# Designing a minibinder against a quinolone resistance protein

The target is the quinolone resistance protein of Amedibacterium intestinale.

Target sequence: MKEKIETPRMLKELVPLFDFHKEVCEESYLQGYSICDLLIEEEELPYLHLDSCYFKNCVFENCTCENIDMVDLIFENCEISNLHFLDGAVHRIQFKNCRCMGIEFSNCTLQNVMFINCNARYSNFSGSKLKQVYFKECELSSSSFVQCSFSKICFENCKLNESEFFNTSLHSVDFSTSSIDGIAVSQNMLEGAIVNSTQALELAKLLGLIIKEDI

Starting binder: MSEDEEEQEEELREAIEEVAEARDRVRAVADGDADDPEEREERKREFKEAKGEFYSALIRLFKVAVDGDVDEDEYADIAREYFREVREASRRVR

Here is the predicted structure of the unmutated complex.
């Protein structure tokens, strides 16, 4: 069942932006821009505020955005691997068909965020609060959700192999449509997790059970 | 009103007040006198710092609201007003 996720509240008219560096050097604030086909590199942007912006076919390289404030954004077909959004606020954002390998959302608060058909291998959400966050058809293998607070999180048809959930309550988290081979969890925080039969057998091994085939 | 709801409402009010105070600091720097090039450059630096503090306060407001399950509509109008005032101040410093 799809969670009720608010979508970005985009301005009706977006202004094309052609020089990202120039705009962020003058102000730590972008509102109402359409940003297409740009290479954005070597930016250190503390306290950047992004509001009602559409990024399409953009490549971000070697960028850091500590204390970022992101509201009402769409990233479509973007390369945003290894971006660091430390200590940020993330509200009503959609990432569609993005390559987000190693993306860092450490100590962030995310609400109403969708990742659709994204490659987020090695991503890091540690220490974050994820409220109404939806991952659909995402590659999340070897990702970290250590010390997170989840509320209404959804993983639909995702790959979560080798991902880490230490010190994160999995109550009401539905893994039944996703792969979770090698998932690392805190045994005392599995209560209320929703799994299918095959997954239940795998998790039983984490509890110290020895599973004999054909029993 | 339960004690938990009263505490959450107070935390929200405090967060909104922090944004208002940060907005006031931004406006105070923008309205300050800067009579020579060195003073104008210092004002620009102080203004940039004050804006950073304002955006940090907005981030904290969002985090408090999410923690308390507060609907954005309950504080959005006041946040938008403060943000608009900071933007107007930015134009005066440019």
């Amino acid at each position: 069942m799809k969670e009720k996720i608010e979508t970005p509240r985009m301005l009706k008219e977006l202004v094309p932006l052609f020089d990202f560096h120039k705009e962020v050097c003058e102000e730590s604030y972008l509102q109402g821009y359409s940003i297409c086909d740009l290479l954005i590199e070597e930016e250190e942007l503390p306290y950047l505020h992004l509001d009602s912006c559409y990024f399409k076919n953009c490549v971000f390289e070697n960028c850091t955005c500590e204390n970022i404030d992101m509201v009402d954004l769409i990233f479509e077909n973007c390369e945003i691997s290894n971006l660091h959004f430390l200590d940020g606020a993330v509200h009503r954002i959609q990432f569609k068909n993005c390559r987000c390998m190693g993306i860092e959302f450490s100590n962030c608060t995310l609400q109403n965020v969708m990742f659709i058909n994204c490659n987020a291998r090695y991503s890091n959400f540690s220490g974050s609060k994820l409220k109404q966050v939806y991952f659909k058809e995402c590659e999340l293998s070897s990702s970290s959700f250590v010390q997170c607070s989840f509320s209404k999180i959804c993983f639909e048809n995702c790959k979560l192999n080798e991902s880490e959930f230490f010190n994160t309550s999995l109550h009401s988290v539905d893994f039944s449509t996703s792969s979770i081979d090698g998932i690392a969890v805190s045994q005392n925080m599995l209560e209320g997790a929703i799994v299918n039969s095959t997954q239940a057998l795998e998790l039983a091994k984490l509890l110290g059970l020895i599973i004999k085939e054909d029993i | 009103m339960s004690e938990d709801e009263e505490e959450q409402e107070e935390e929200l009010r405090e967060a909104i007040e922090e944004v208002a105070e940060a907005r006031d600091r931004v406006r105070a720097v923008a309205d300050g006198d800067a009579d020579d090039p060195e003073e104008r450059e210092e004002r620009k630096r102080e203004f940039k710092e004050a804006k950073g503090e304002f955006y940090s306060a907005l981030i904290r407001l969002f985090k408090v609201a999410v923690d308390g399950d507060v609907d954005e509509d309950e504080y959005a109008d006041i946040a938008r007003e403060y943000f608009r005032e900071v933007r107007e101040a930015s134009r005066r410093v440019r």

All structures and binding outcomes described here come from computation, and none has been measured.

## Helix 2, the following loop and the start of helix 3

Q: What does Lys51Trp do in the binder's helix 2?

A: It is predicted to impair binding greatly. Lys51 only grazes target Glu27, which does not explain why the variant cannot be placed reliably on the target. The starting design remains the parent, the best design so far, on which each step builds.

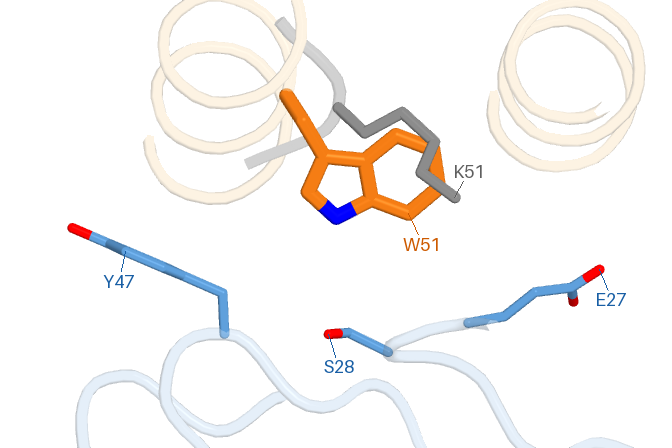
Lys51Trp, with the old side chain gray, the new one orange, and target Glu27, Ser28 and Tyr47 blue. In every panel, a dashed line is a polar contact in that particular model; the text goes by what most predictions agree on, which may be fewer bonds.

Q: How does Phe62Ile/Asp67Asn/Asp69His fare, spanning helix 2 and the loop?

A: This is a far poorer predicted binder. In the parent, Phe62 rests against target Ala89, Val90, His91 and Thr109, while binder Asp67 and Asp69 pair with target Lys129 and Lys131. The variant has no dependable bound structure. Losing the ring, the charges or both may be responsible.

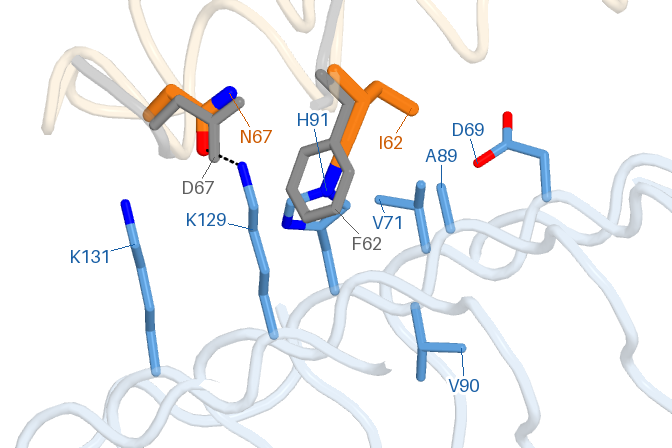
Phe62Ile and Asp67Asn near target Ala89, His91, Lys129 and Lys131.

Q: What follows from Glu72Asp in helix 3?

A: The change is predicted to impair binding. Both acids form salt bridges with target Arg9 and Arg92, but the shorter one trades packing against target His91 for a hydrogen bond. Binder Arg80 also comes close to target Arg92, so lost packing and charge repulsion are both plausible costs.

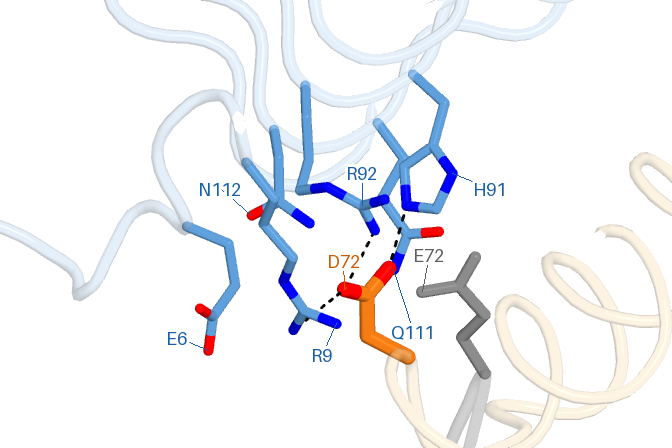
Glu72Asp among target Arg9, His91 and Arg92.

Q: How does Leu58Met/Phe62Tyr/Asp69Asn, in helix 2 and the loop, compare with the parent?

A: It is a much poorer predicted binder, with no trustworthy placement. Leu58 only brushes the target's Asp69, so suspicion falls more on adding a hydroxyl to the packed Phe62 ring or neutralizing the partner of target Lys131. This step cannot separate the effects.

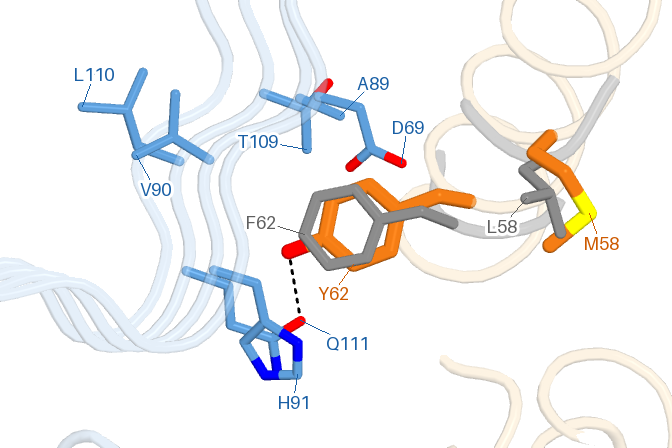
Phe62Tyr and Leu58Met with target Asp69, Ala89, His91 and Thr109.

Q: What is the effect of Ser56Val in helix 2?

A: Predicted binding is essentially unchanged, and the parent stays. Valine packs against target Tyr47, which serine hardly reaches, but the added contact brings no evident benefit.

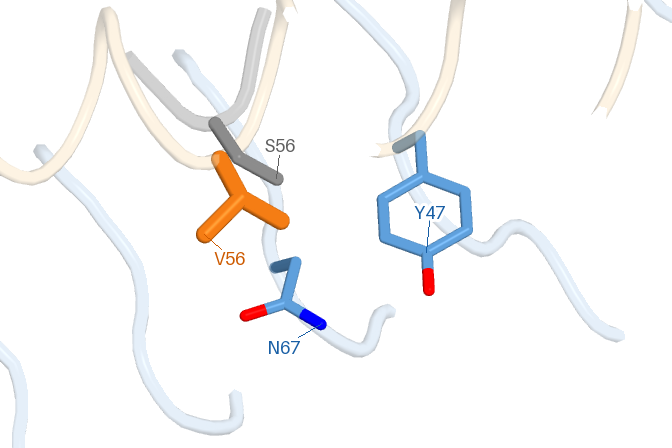
Ser56Val beside target Tyr47 and Asn67.

Q: What about Ser56Arg/Ile59Leu/Asp67Glu, along the same helix?

A: Together they are predicted to impair binding severely. The parent has Ser56 near target Tyr47, Ile59 against target Asn67 and Ala89, and Asp67 paired with target Lys129. Added bulk, different branching or a longer acid could disturb this fit, but the variant's placement is too uncertain to tell.

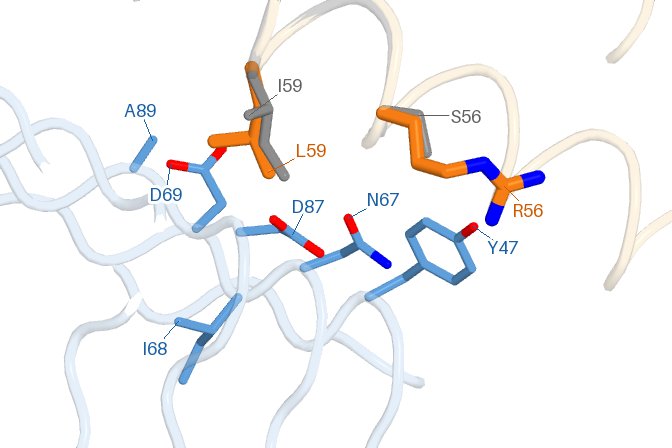
Ile59Leu and Ser56Arg overlaid on the parent's pose, near target Tyr47, Asn67 and Ala89.

## The loop and helix 3

Q: What does Asp69Asn do alone in the binder's loop?

A: It gives a poorer predicted binder. The salt bridge to target Lys131 becomes a hydrogen bond, and since the two side chains are similar in size, charge probably matters. Farther away, binder Arg87 exchanges its salt bridge with target Glu27 for hydrogen bonds to target Tyr29 and Gln31.

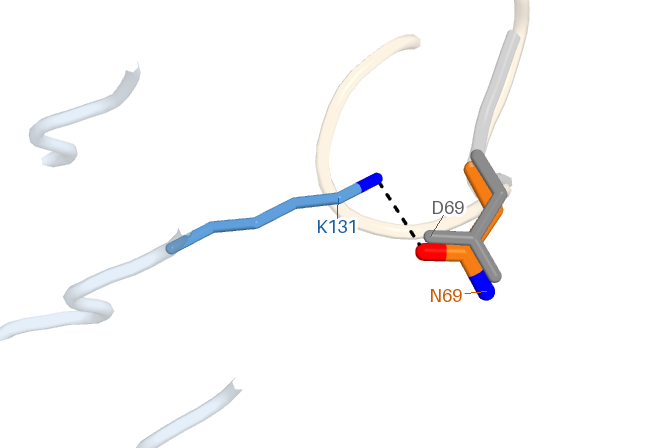
Binder Asp69Asn next to target Lys131.

Q: How does Ala76Asp in helix 3 turn out?

A: It is predicted to improve binding, and this variant becomes the parent. Alanine has no consistent target contact, whereas aspartate forms salt bridges with target Arg9 and Arg92, a positive patch that apparently accommodates another acid. Binder Glu72 gives up Arg9 but gains packing with target Glu6 and hydrogen bonds to target His91 and Asn112. Binder Arg87 loses its bridge to target Glu27.

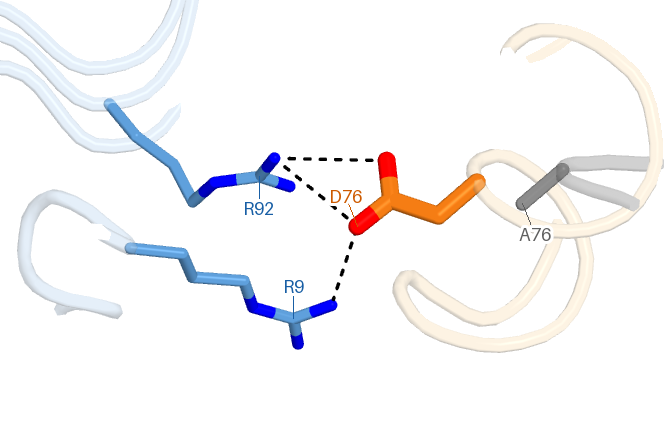
Ala76Asp with target Arg9 and Arg92.

## Helix 2 across the target's strands and loops

Q: What happens with Leu58His, midway along helix 2?

A: The result is a better predicted binder, and His58 is carried forward. Leucine only skims target His49 and Asp69, while histidine hydrogen-bonds to that aspartate. A polar partner likely suits the carboxylate better than a hydrocarbon does.

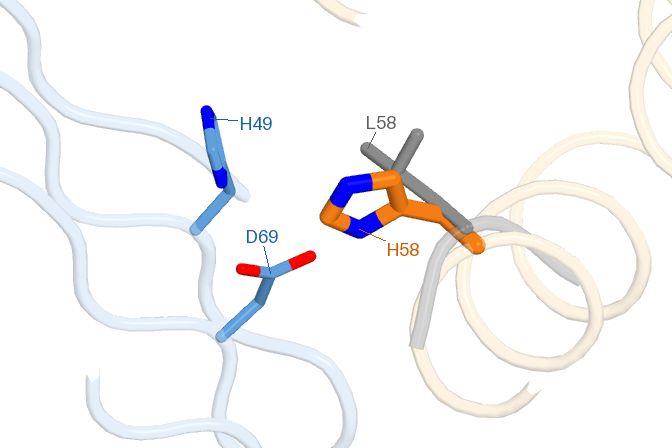
Leu58His beside target His49 and Asp69.

Q: What comes of Glu10Arg/Tyr55Thr/Ser56Val, in helices 1 and 2?

A: The combination is predicted to improve binding, and all three changes join the parent. Thr55 keeps tyrosine's packing against target Tyr47 and His49 and adds a hydrogen bond to His49. Val56 meets target Tyr47, while position 10 has no lasting contact before or after.

Nearby, binder Lys51 leaves target Glu27 to hydrogen-bond with His49 and the Tyr47 backbone, and binder Phe54 reaches His49, although Phe62 loses target Val90. The smaller residue at 55 may let its neighbors settle in. Ser56Val alone makes little difference earlier, but Thr55 is not tested separately.

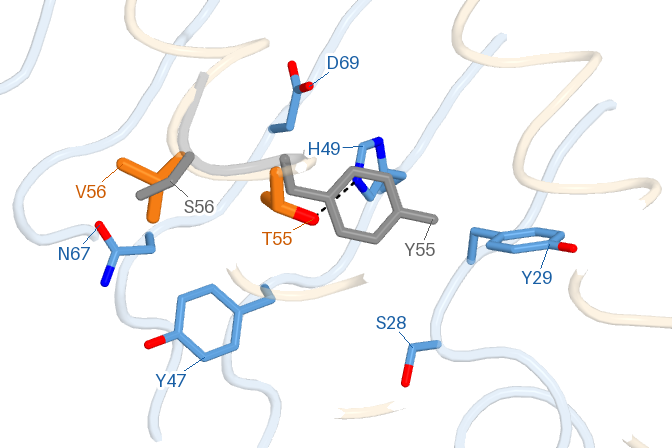
Tyr55Thr and Ser56Val near target Tyr47 and His49.

Q: How does the design respond to Lys51Ile/Phe62Thr/Val66Leu in helix 2?

A: It becomes a far poorer predicted binder. Ile51 touches target Ser28 but loses lysine's hydrogen bonds. Thr62 retains only target Ala89, giving up His91, Thr109 and Gln111. Leu66 keeps target Gln111 and a backbone hydrogen bond with Lys131, but its other packing shifts from Thr109, Lys129 and Lys131 to His91. Thinner central packing is a likely cause, though no single change can be blamed.

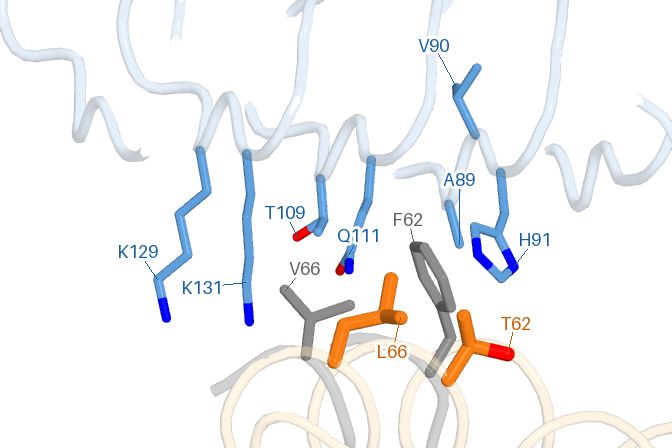
Val66Leu and Phe62Thr with target Ala89, His91, Thr109 and Gln111.

Q: What does Lys51Trp do in the current parent?

A: Predicted binding stays about level, so the change is not kept. Tryptophan preserves the hydrogen bond to the target's Tyr47 backbone and replaces those to Ser28 and His49 with packing against Ser28, Tyr29 and His49. The contrast with the first step suggests that the intervening changes, perhaps Tyr55Thr, make room for the ring.

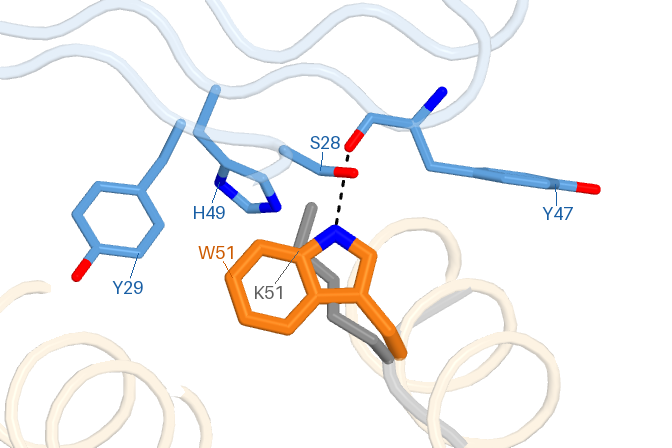
Lys51Trp among target Ser28, Tyr29, Tyr47 and His49.

Q: And Gly52Glu, one position along?

A: It is neither a better nor a poorer predicted binder, and glycine stays. Glutamate lies against target Tyr47, which glycine scarcely touches. However, target His49 loses its hydrogen bonds with binder Lys51 and Thr55 and its packing with Phe54, possibly cancelling the gain.

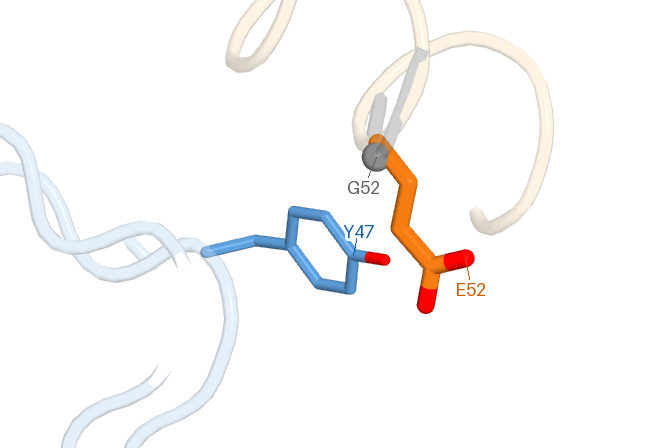
Gly52Glu beside target Tyr47.

## Both contact helices and their connecting loop

Q: What results from Asp69Tyr/Glu72Thr/Asp73Trp, in the loop and helix 3?

A: These changes are predicted to impair binding sharply. Tyr69 rests against target Lys131 without the former salt bridge. Thr72 and Trp73 make no stable contacts, so their predecessors' bridges to target Arg92 and Arg9 vanish, along with Glu72's contacts to target Glu6, His91 and Asn112. Neutral side chains seem to be poor substitutes for acids on this basic surface.

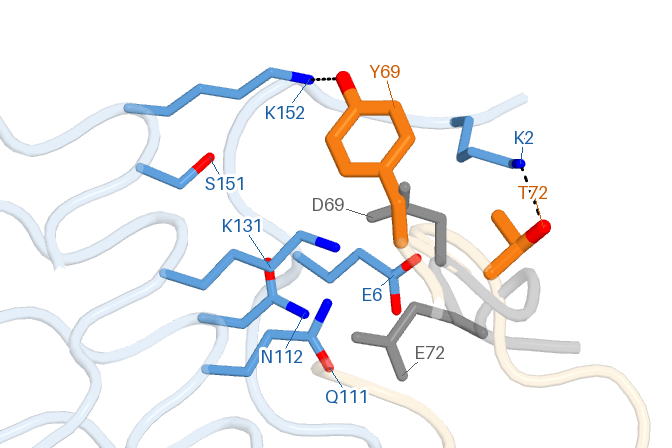
Glu72Thr and Asp69Tyr with target Glu6, Asn112 and Lys131.

Q: How does Lys51Trp/Lys63Ser/Phe83Lys fare across helices 2 and 3?

A: It is a better predicted binder and becomes the parent. Trp51 again lies against target Ser28, Tyr29 and His49. Lys63 packs against target Thr109 and bonds to the Asn107 backbone, whereas Ser63 hydrogen-bonds to target Thr109 and Lys129. Lys83 keeps phenylalanine's contact with target Tyr29, loses His49 and gains a salt bridge to the target's Asp69.

Because Lys51Trp alone is neutral in the same parent, the gain probably involves the other changes, which remove a positive charge near a target lysine and add one beside a target acid. Their separate shares are unknown.

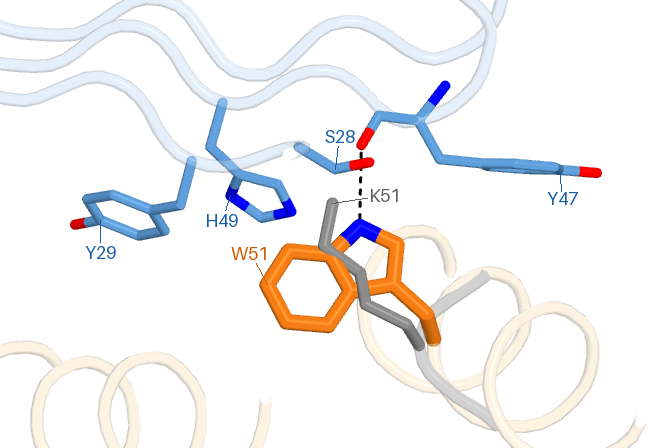
Lys51Trp with target Ser28, Tyr29, Tyr47 and His49.

Q: What does Arg87Gln do, late in helix 3?

A: Predicted binding is much the same, and arginine is retained. Glutamine still packs against target Tyr29 but lacks the hydrogen bond to target Gln31, suggesting that this bond contributes little.

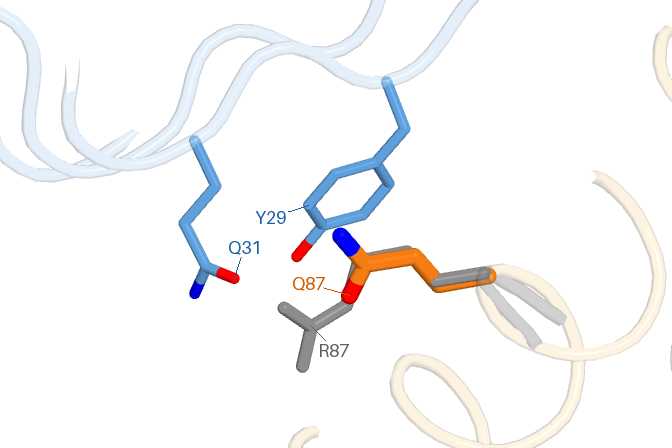
Arg87Gln near target Tyr29 and Gln31.

## The whole interface

The best design carries Glu10Arg/Lys51Trp/Tyr55Thr/Ser56Val/Leu58His/Lys63Ser/Ala76Asp/Phe83Lys. It is a far better predicted binder than the start, and its interface is modelled with confidence.

Final binder: MSEDEEEQERELREAIEEVAEARDRVRAVADGDADDPEEREERKREFKEAWGEFTVAHIRLFSVAVDGDVDEDEYDDIAREYKREVREASRRVR

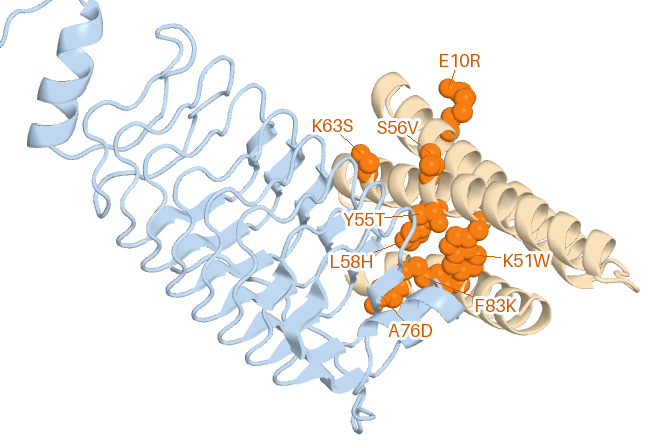
The final complex, with the target pale blue, the binder pale orange and side chains that differ from the start as orange spheres.

The predictions favor a nonpolar center on binder helix 2, with Ile59, Phe62 and Val66 covering the target around Ala89, His91, Thr109 and Gln111. Every variant altering these positions is a far poorer predicted binder, although each includes other changes.

Beside this center, they favor binder acids facing target bases: Asp67 at Lys129, Asp69 at Lys131, and Glu72, Asp73 and Asp76 around Arg9 and Arg92. Single changes support the charge at 69 and 76 and glutamate's length at 72.

Near target His49 and Asp69, they favor polar partners: binder His58 and, less certainly, Thr55 and Lys83. A small polar residue at 63 belongs to a favored combination, while tolerance of Trp51 depends on the rest of the binder. Extra packing against target Tyr47 offers little alone. The predictions argue against neutralizing the interface acids, shortening Glu72 or reshaping the nonpolar center.